Side-chain replacements in a minibinder against a NUDIX domain protein

The target is a NUDIX domain-containing protein from Micrococcaceae.

Target sequence: MSNTVTISGDATAIPHSRTVIAVVVEWRGKLALFKRSQRLDHDQGLWHCITGFMEEGASPNQQAAQELQEETGLRTEDLLGFRQGQNVVVIDSQQLPWMIHTFVAISSTRRMTIDWEHDAYRWTSVGRIKRFANRVSWLDSVLSATGYVSDNASPPQLR

Starting binder sequence: RRRRRFRFRLKGGITVIAIVDEIPDDDGDDDDEYTTYNVTLTIRDGSTTTTKRYVLAVPRTIKSLLSPLALLVAIALQ

Modelled complex:
């Protein structure tokens, strides 16, 4: 089925205020979920991956590595791999687009030191993520973009 | 497999073909706020062909993909 649409109009740019990095953390085939602090202004108490807003002067890769270290204590030396997934565009409830740059961090260790932004973390299998009903609404899109959802036939490969 | 195809014609003779695959919800939970799509954009600008891939999350309250895809095409052309 094919639809043809003619576009006339100005190009749309997504500002840094609507640009986010998202890092899925894996250890030995399990994914980390992080419970967002009750003190946050959005999605309080929901399970998610590591996220942060893009800042001026950093690449998405640099921003993602920085947020990972700040929020989990994982440094480059703790990683077996660090790769970019597909970008996610999320249309919010006000119909504005958000850019999500996605990443996977393959950790050599299960131990993390979470910061004030999270109340807890859990390692879980991909297939059990649906059991975390209290999860951020676009987490599943991030998992698709990083290759962890069943529509992609292969699990992410370890490096 | 739910695959849809869209064609966009832009100023300057640029054309974009969007191949859209809906990602199914494995648990059948109709309460999800978003439908997730894999989108492959093939952009033709003169003799140049570029492919860009995105995951697109659209609220279930939005029934037509035309506006979200047009927005995605505009973003891809930045």
């Amino acid at each position: 089925m094919s639809n043809t649409v003619t576009i006339s109009g100005d190009a749309t740019a997504i500002p840094h205020s609507r640009t986010v990095i998202a890092v899925v953390v894996e250890w030995r085939g399990k994914l980390a979920l992080f419970k967002r602090s009750q003190r946050l202004d959005h999605d309080q108490g929901l399970w998610h991956c590591i996220t942060g807003f893009m800042e001026e002067g950093a690449s998405p890769n640099q921003q993602a590595a920085q947020e990972l270290q700040e929020e989990t204590g994982l440094r480059t030396e703790d990683l077996l791999g660090f790769r970019q997934g597909q970008n996610v565009v999320v249309i919010d409830s006000q119909q504005l687009p958000w850019m999500i740059h996605t990443f996977v961090a393959i950790s050599s260790t299960r131990r993390m030191t979470i910061d004030w932004e999270h109340d807890a973390y859990r390692w879980t299998s991909v297939g059990r993520i649906k059991r975390f009903a209290n999860r951020v609404s676009w987490l599943d899109s991030v998992l698709s973009a990083t290759g962890y959802v069943s529509d992609n036939a292969s699990p992410p490969q370890l490096r | 497999r739910r695959r849809r195809r869209f064609r966009f014609r832009l100023k300057g003779g640029i054309t974009v073909i969007a191949i859209v695959d809906e990602i199914p919800d494995d648990d059948g939970d109709d309460d999800d706020e978003y439908t997730t799509y894999n989108v492959t954009l093939t952009i033709r600008d003169g003799s140049t062909t570029t492919t860009k891939r995105y995951v697109l999350a659209v609220p279930r309250t939005i029934k037509s993909l035309l506006s979200p895809l047009a927005l995605l095409v505009a973003i891809a052309l930045q």

All structures and effects on binding described here are computed rather than measured, and they may be mistaken.

The first candidate changes the binder by L56→R/P59→Y, and predicted binding is greatly reduced. In the starting design, both residues belong to the fourth strand, where L56 lies against target V89 and I91, and P59 against target I91. The candidate cannot be placed reliably on the target, so its contacts are unknown. A charged arginine is plausibly a poor match for this nonpolar surface, although the pair does not separate the two effects. The starting design remains the current lead.

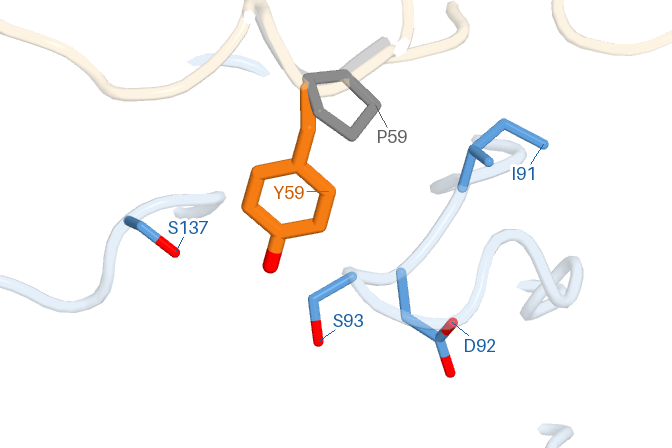
P59→Y, with the candidate overlaid on the earlier pose near target I91, D92, S93 and S137; old side chains are gray, new ones orange and target residues blue. The close-ups each come from a single predicted structure, whose polar contacts are dashed; the text counts only contacts that most of the models share.

L10→W/A57→W ranks far lower than the current lead. Binder L10, in the first strand, touches target I7. Binder A57, in the fourth, forms backbone hydrogen bonds with target V89 and I91 and rests its methyl group against V90. Again no dependable pose emerges. Paired strands must approach closely, so a tryptophan in place of alanine may simply not fit.

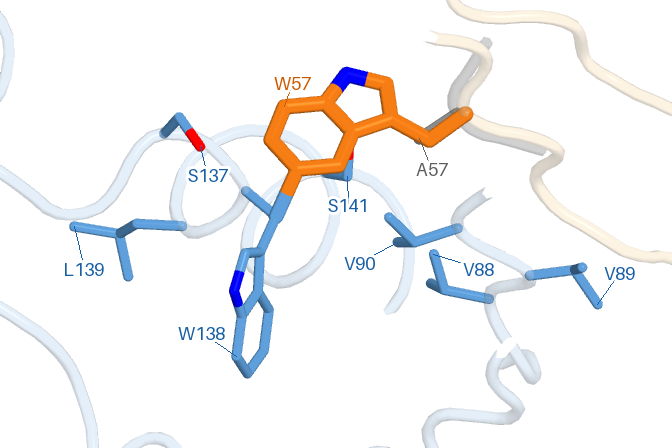
A57→W near target V88, V89, V90, S137, W138, L139 and S141.

With A74→M/I75→M, in the binder's helix, predicted binding is essentially unchanged. M74 keeps alanine's contact with target A11 and also reaches I7, G9 and D10. M75 stays on target I14 but trades P97 for V89 and M99. Meanwhile, binder F6 and L10 lose touch with target N3 and I7, respectively. The longer, flexible side chains seem to redistribute the packing without improving it, and neither is kept.

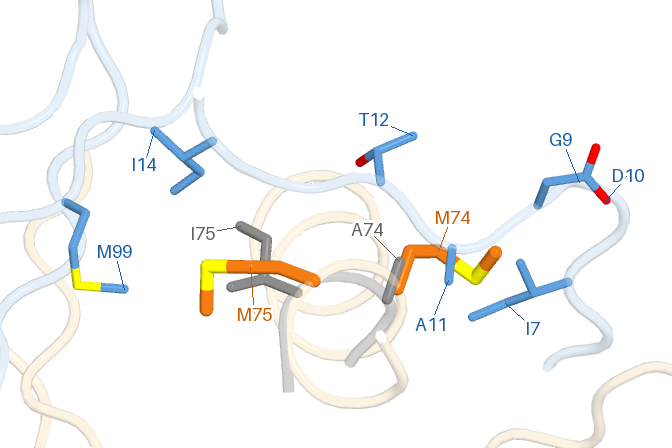
A74→M/I75→M near target I7, G9, D10, A11, T12, I14 and M99.

The pair L10→F/L72→F is predicted to be severely damaging. Each phenylalanine retains the partner of the leucine it replaces: target I7 for position 10, and target V89 for position 72 in the helix. However, binder Y54 loses target V89 and binder V73 loses target I7, while binder Q78 gains contacts with target T12 and A13. One reading is that the rigid rings crowd out neighbors that share the same target side chains.

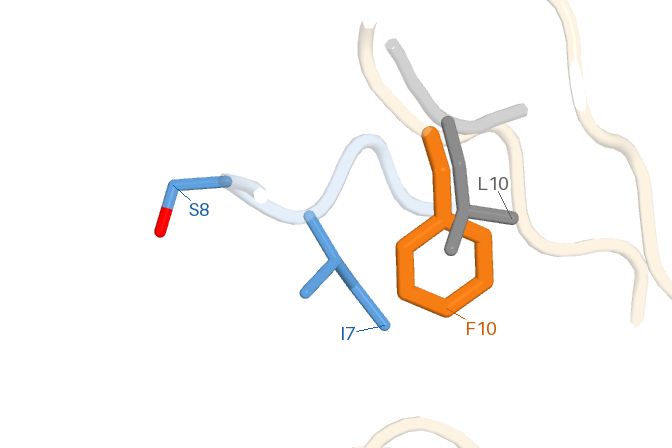
L10→F beside target I7 and S8.

I23→L/N38→S ranks level with the current lead and is not adopted. Binder I23, in a loop, only grazes target S144 and V149, and the leucine meets target D151 instead. Position 38, in the third strand, has no persistent target partner as either asparagine or serine. Both sites appear peripheral to the interface.

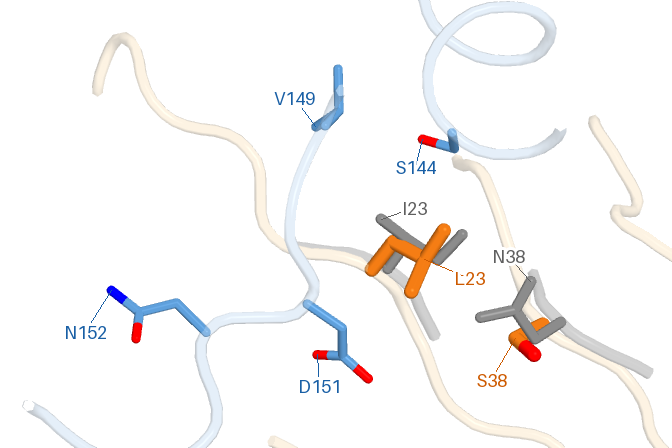
I23→L/N38→S with target S144, V149, D151 and N152.

Predicted binding is sharply reduced by L56→S/L66→Y. Serine makes a hydrogen bond to the backbone of target V89 but gives up leucine's nonpolar contact with V89 and I91. In the helix, Y66 extends from target V5 to N3 as well. The binder's first strand shifts its contacts: F6 moves from target N3 to M1, and R7 and R9 lose backbone hydrogen bonds to target V5 and I7. Either replacement could be responsible, but both candidates lacking L56 fare badly, which suggests that its hydrophobic bulk matters.

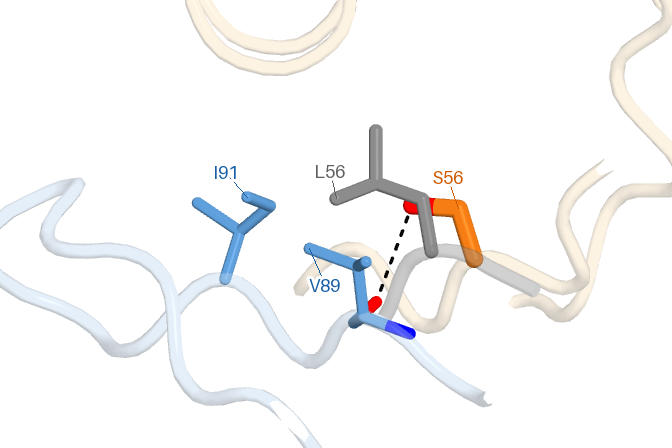
L56→S beside target V89 and I91.

L10→P/R53→T is predicted to be tolerated, without a gain. Proline, which lacks a backbone NH and suits strands poorly, lets go of target I7, and neighboring binder R9 loses its backbone hydrogen bond to that residue. In the fourth strand, T53 forms a hydrogen bond with target Q86, which arginine only brushed, while binder Y54 loses target N87. The new bond may offset the losses, or the contact at position 10 may be dispensable. The current lead stands.

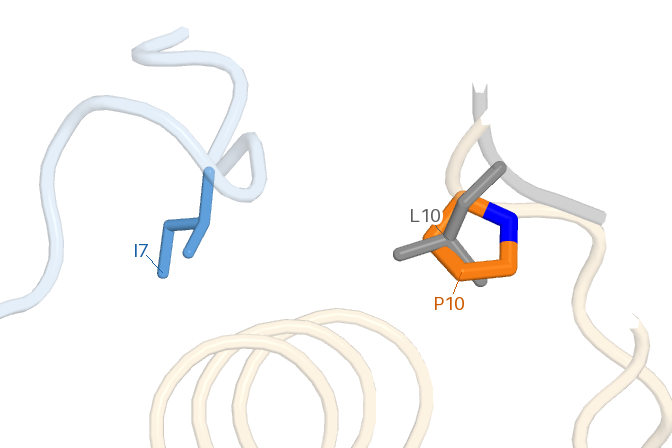
L10→P beside target I7.

The candidate A57→Y/I62→L ranks much worse. Binder I62 is a loop residue that touches target Q95, and its replacement is conservative, whereas tyrosine adds a whole ring where A57 meets target V90. The prediction settles on no trustworthy arrangement of the two chains. Since the candidate with tryptophan at 57 behaves the same way, lack of room there is the likelier explanation, though neither aromatic residue is tested alone.

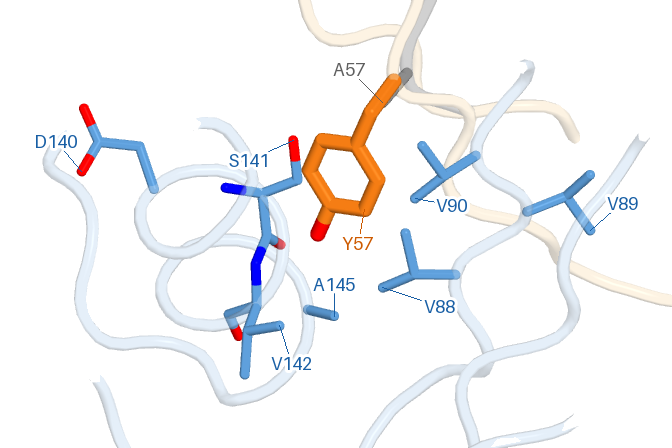
A57→Y, overlaid on the earlier pose, near target V88, V89, V90, D140, S141, V142 and A145.

With R9→L/E33→K, predicted binding is improved. Binder R9 lay against target T4 and made backbone hydrogen bonds with V5 and I7, while L9 only skims T4 and V5. Binder E33, in a loop, was hydrogen-bonded to target S137, which K33 contacts only lightly. These thinner contacts do not explain the gain. Reversing the charge of a residue in an acidic binder loop near target D140 may ease repulsion, but that is an inference. This candidate becomes the current lead.

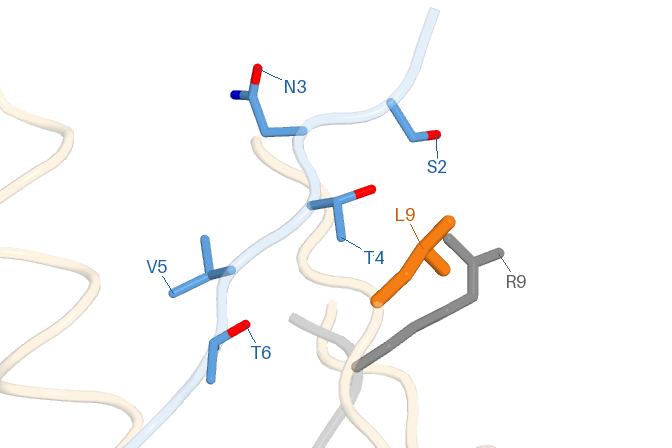
R9→L alongside target S2, N3, T4, V5 and T6.

R7→K/I75→M ranks lower than the new lead. In the first strand, K7 keeps arginine's backbone hydrogen bond to target N3 and adds one to V5. M75 again exchanges target P97 for V89 and M99 while holding I14. Nothing here clearly accounts for the decline, and because M75 was earlier tolerated alongside M74, it cannot simply be assigned to the methionine.

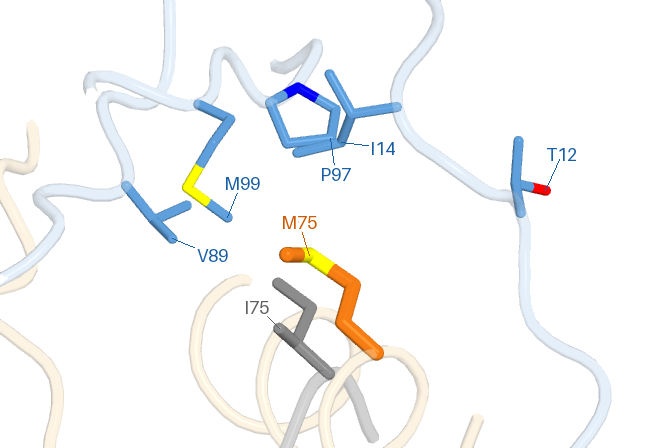
I75→M among target T12, I14, V89, P97 and M99.

For R7→Y/L72→Y, the prediction is a large reduction in binding. Y7 pairs through its backbone with target N3 and V5, and binder Y34 gains target W138. Y72 still touches target V89, but binder Y54 loses that contact, just as it did in the candidate with F72. The repetition suggests that a ring at 72 disturbs the packing around target V89.

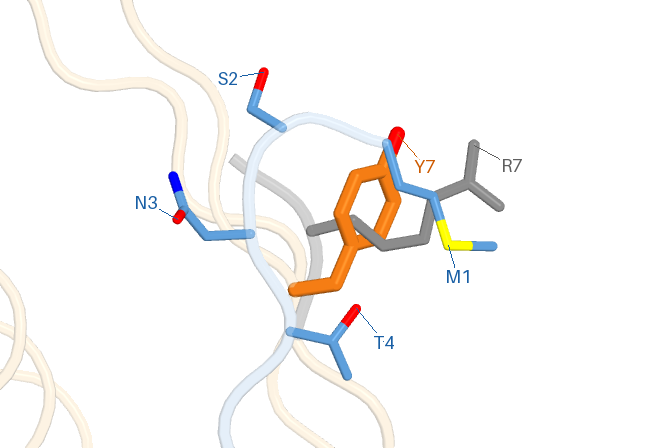
R7→Y alongside target M1, S2, N3 and T4.

Y34→F/T36→N, both in the third strand, is predicted to be advantageous. Removing the tyrosine hydroxyl gives up a hydrogen bond to the backbone of target I91, but F34 stays against V90 and S137 and adds W138. N36 preserves threonine's hydrogen bond and close contact with target S141. Elsewhere, binder F8 and Q78 pick up target I7 and T12. A ring suits the nonpolar V90 and W138, and an amide suits the serine, though either change could supply the benefit. Both enter the current lead.

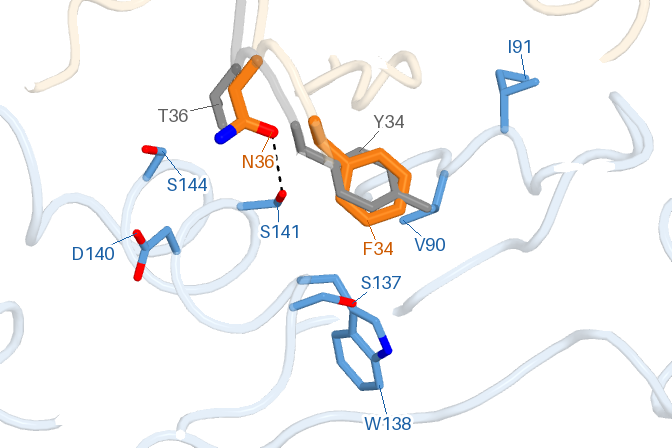
Y34→F/T36→N near target V90, I91, S137, W138, D140, S141 and S144.

The loop replacements K11→P/D31→G leave predicted binding about where it was, and are set aside. Binder K11 has only marginal contact with target I7 and S8, while proline settles against S8 and G9. Position 31 has no lasting contact before or after, and binder Q78 loses a hydrogen bond to the backbone of target T12. These small shifts at the edge appear to matter little.

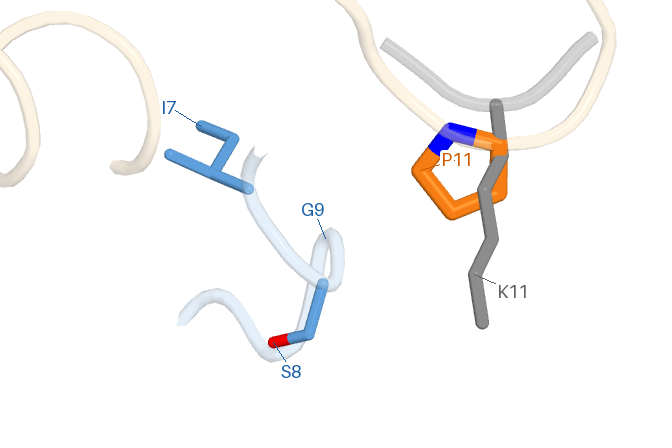
K11→P near target I7, S8 and G9.

L66→F/L72→N ranks far below the current lead. F66 touches target N3 as well as V5, N72 remains against target V89, and binder P68 gains target I91, so no lost contact explains the result. Asparagine does, however, put a polar amide against a valine. Candidates with phenylalanine, tyrosine or asparagine at 72 all fare poorly, suggesting a need for leucine's shape as well as its hydrophobicity. Both candidates with a ring at 66 also rank poorly, so that site may contribute.

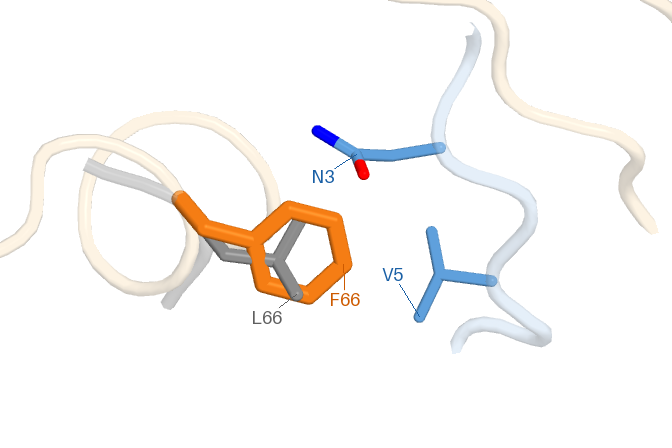
L66→F beside target N3 and V5.

Predicted binding is effectively unchanged by R7→H/K11→L. H7 keeps the backbone hydrogen bond to target N3 but loses the one that the current lead makes to V5. L11 gives up lysine's faint contact with target I7 and S8, and binder F8 loses target I7. This strand evidently can absorb some loosening in the models. Neither replacement is retained.

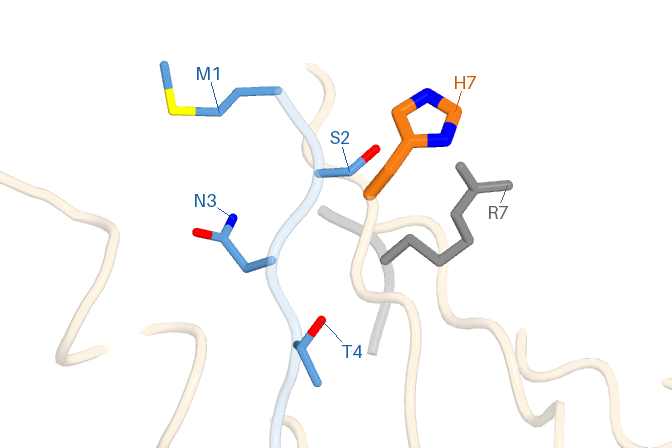
R7→H alongside target M1, S2, N3 and T4.

V55→Q/I62→N is predicted to be tolerated but offers no advantage over the current lead. In the fourth strand, Q55 preserves valine's backbone pairing with target N87 and V89 and its contact with V88 and A145. It exchanges packing against target S141 and S144 for hydrogen bonds to the backbone of S141 and A145. N62 likewise turns a packing contact with target Q95 into a hydrogen bond, while binder Y54 and Q78 lose links to target N87 and T12. Polar residues seem acceptable here because they find polar partners.

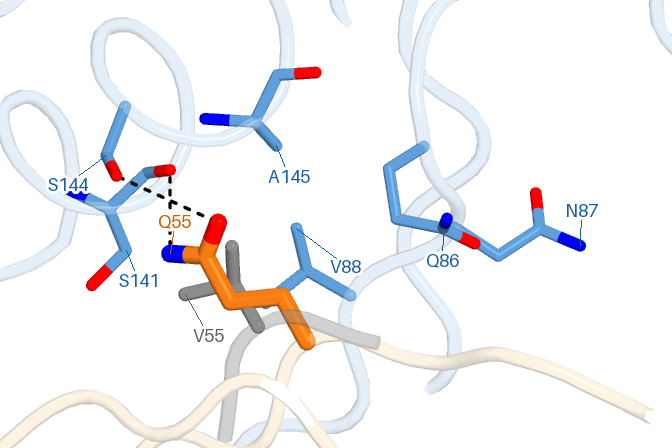
V55→Q among target Q86, N87, V88, S141, S144 and A145.

L9→R/F34→Y restores two starting residues and ranks about the same. In the current lead, L9 rests on target T4 and pairs with V5. Arginine only brushes them, and binder R7 loses its backbone bonds to target N3 and V5. Y34 keeps phenylalanine's contacts with target V90, S137 and W138, and binder D25 gains a salt bridge to target K130. The neutral result hints that K33 and N36 account for more of the earlier gains than L9 and F34 do, although the reversions could offset each other. The lead keeps L9 and F34.

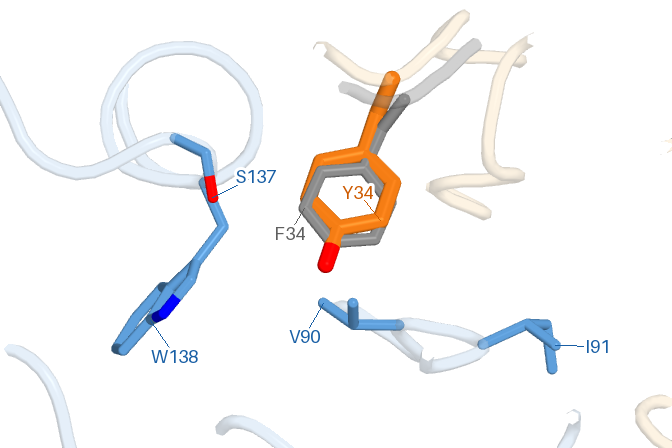
F34→Y near target V90, I91, S137 and W138.

With L10→I/P59→Y, predicted binding is again unchanged, and the current lead stays. Isoleucine meets target I7 as leucine does. Y59 replaces proline's packing against target I91 with a backbone hydrogen bond to it, and lies against D92 and S93. Tyrosine can therefore be accommodated at 59, at least in this background, which points to L56→R as the likelier problem in the first candidate.

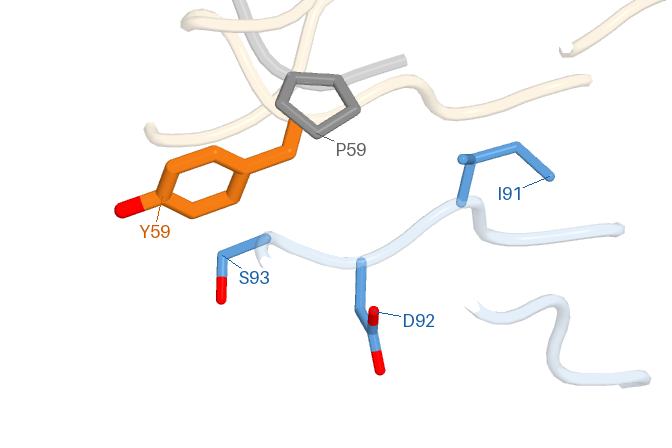
P59→Y beside target I91, D92 and S93.

R7→T/D32→R ranks higher and becomes the current lead. T7 makes the same backbone hydrogen bonds to target N3 and V5 as arginine. Loop position 32 has no persistent target contact in either form, and binder Q78 loses its hydrogen bond to target T12, so the contacts do not explain the gain. Threonine generally favors strands, and D32 lay near the like-charged target D140 in the starting design. Either a steadier strand or more favorable electrostatics could be at work.

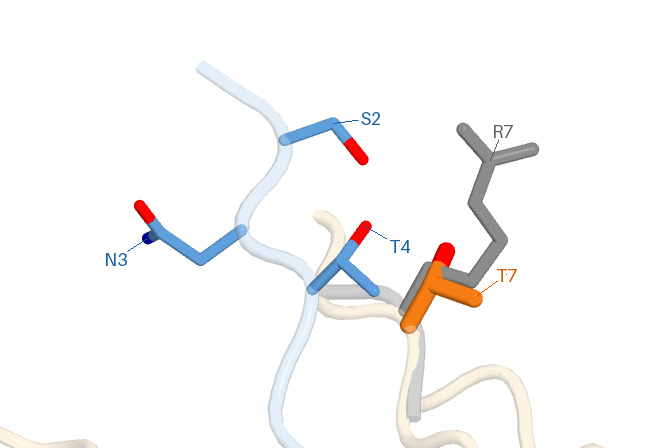
R7→T alongside target S2, N3 and T4.

This candidate is the best design overall. It carries R7→T/R9→L/D32→R/E33→K/Y34→F/T36→N, ranks far better than the starting design and has a confidently predicted interface.

Final binder sequence: RRRRRFTFLLKGGITVIAIVDEIPDDDGDDDRKFTNYNVTLTIRDGSTTTTKRYVLAVPRTIKSLLSPLALLVAIALQ

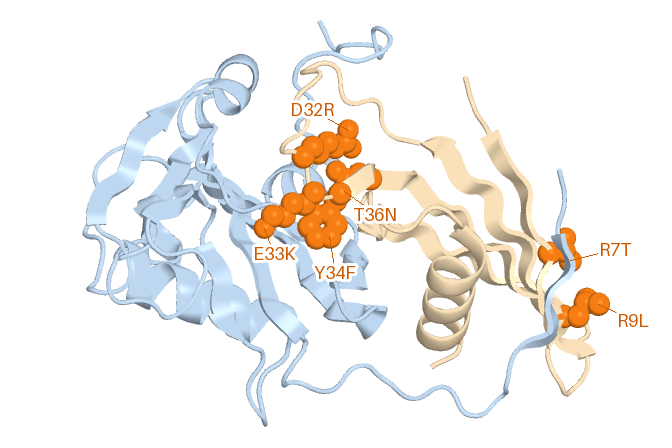
The final complex, with the target pale blue, the binder pale orange and the side chains that differ from the start shown as orange spheres.

The predictions favor a binder that pairs backbone to backbone with two target strands: binder T7 and L9 with target N3 and V5, and binder V55 and A57 with target N87, V89 and I91. Around the second pairing, they favor leucines at 56 and 72 to cover target V89, with L56 also covering I91, and a small alanine at 57 against target V90. Binder F8, L10, L66, L71 and I75 add packing against target V5, I7, N3, P97 and I14.

Beside this core, the favored designs place an aromatic ring at 34, against target V90 and W138, and a hydrogen-bonding residue at 36, preferably asparagine, facing target S141. They have basic rather than acidic residues at 32 and 33, although binder D27 remains acidic and forms a salt bridge with target R135. Positions 11, 23, 31, 38 and 59 allow some variation, and 55 and 62 accept polar side chains that find hydrogen bonds.

The predictions argue against polar or charged residues at 56, rings or asparagine at 72, and large aromatic residues at 57, with weaker warnings against rings at 10 and 66. Because every replacement is tested in a pair, these preferences are inferred from patterns across candidates.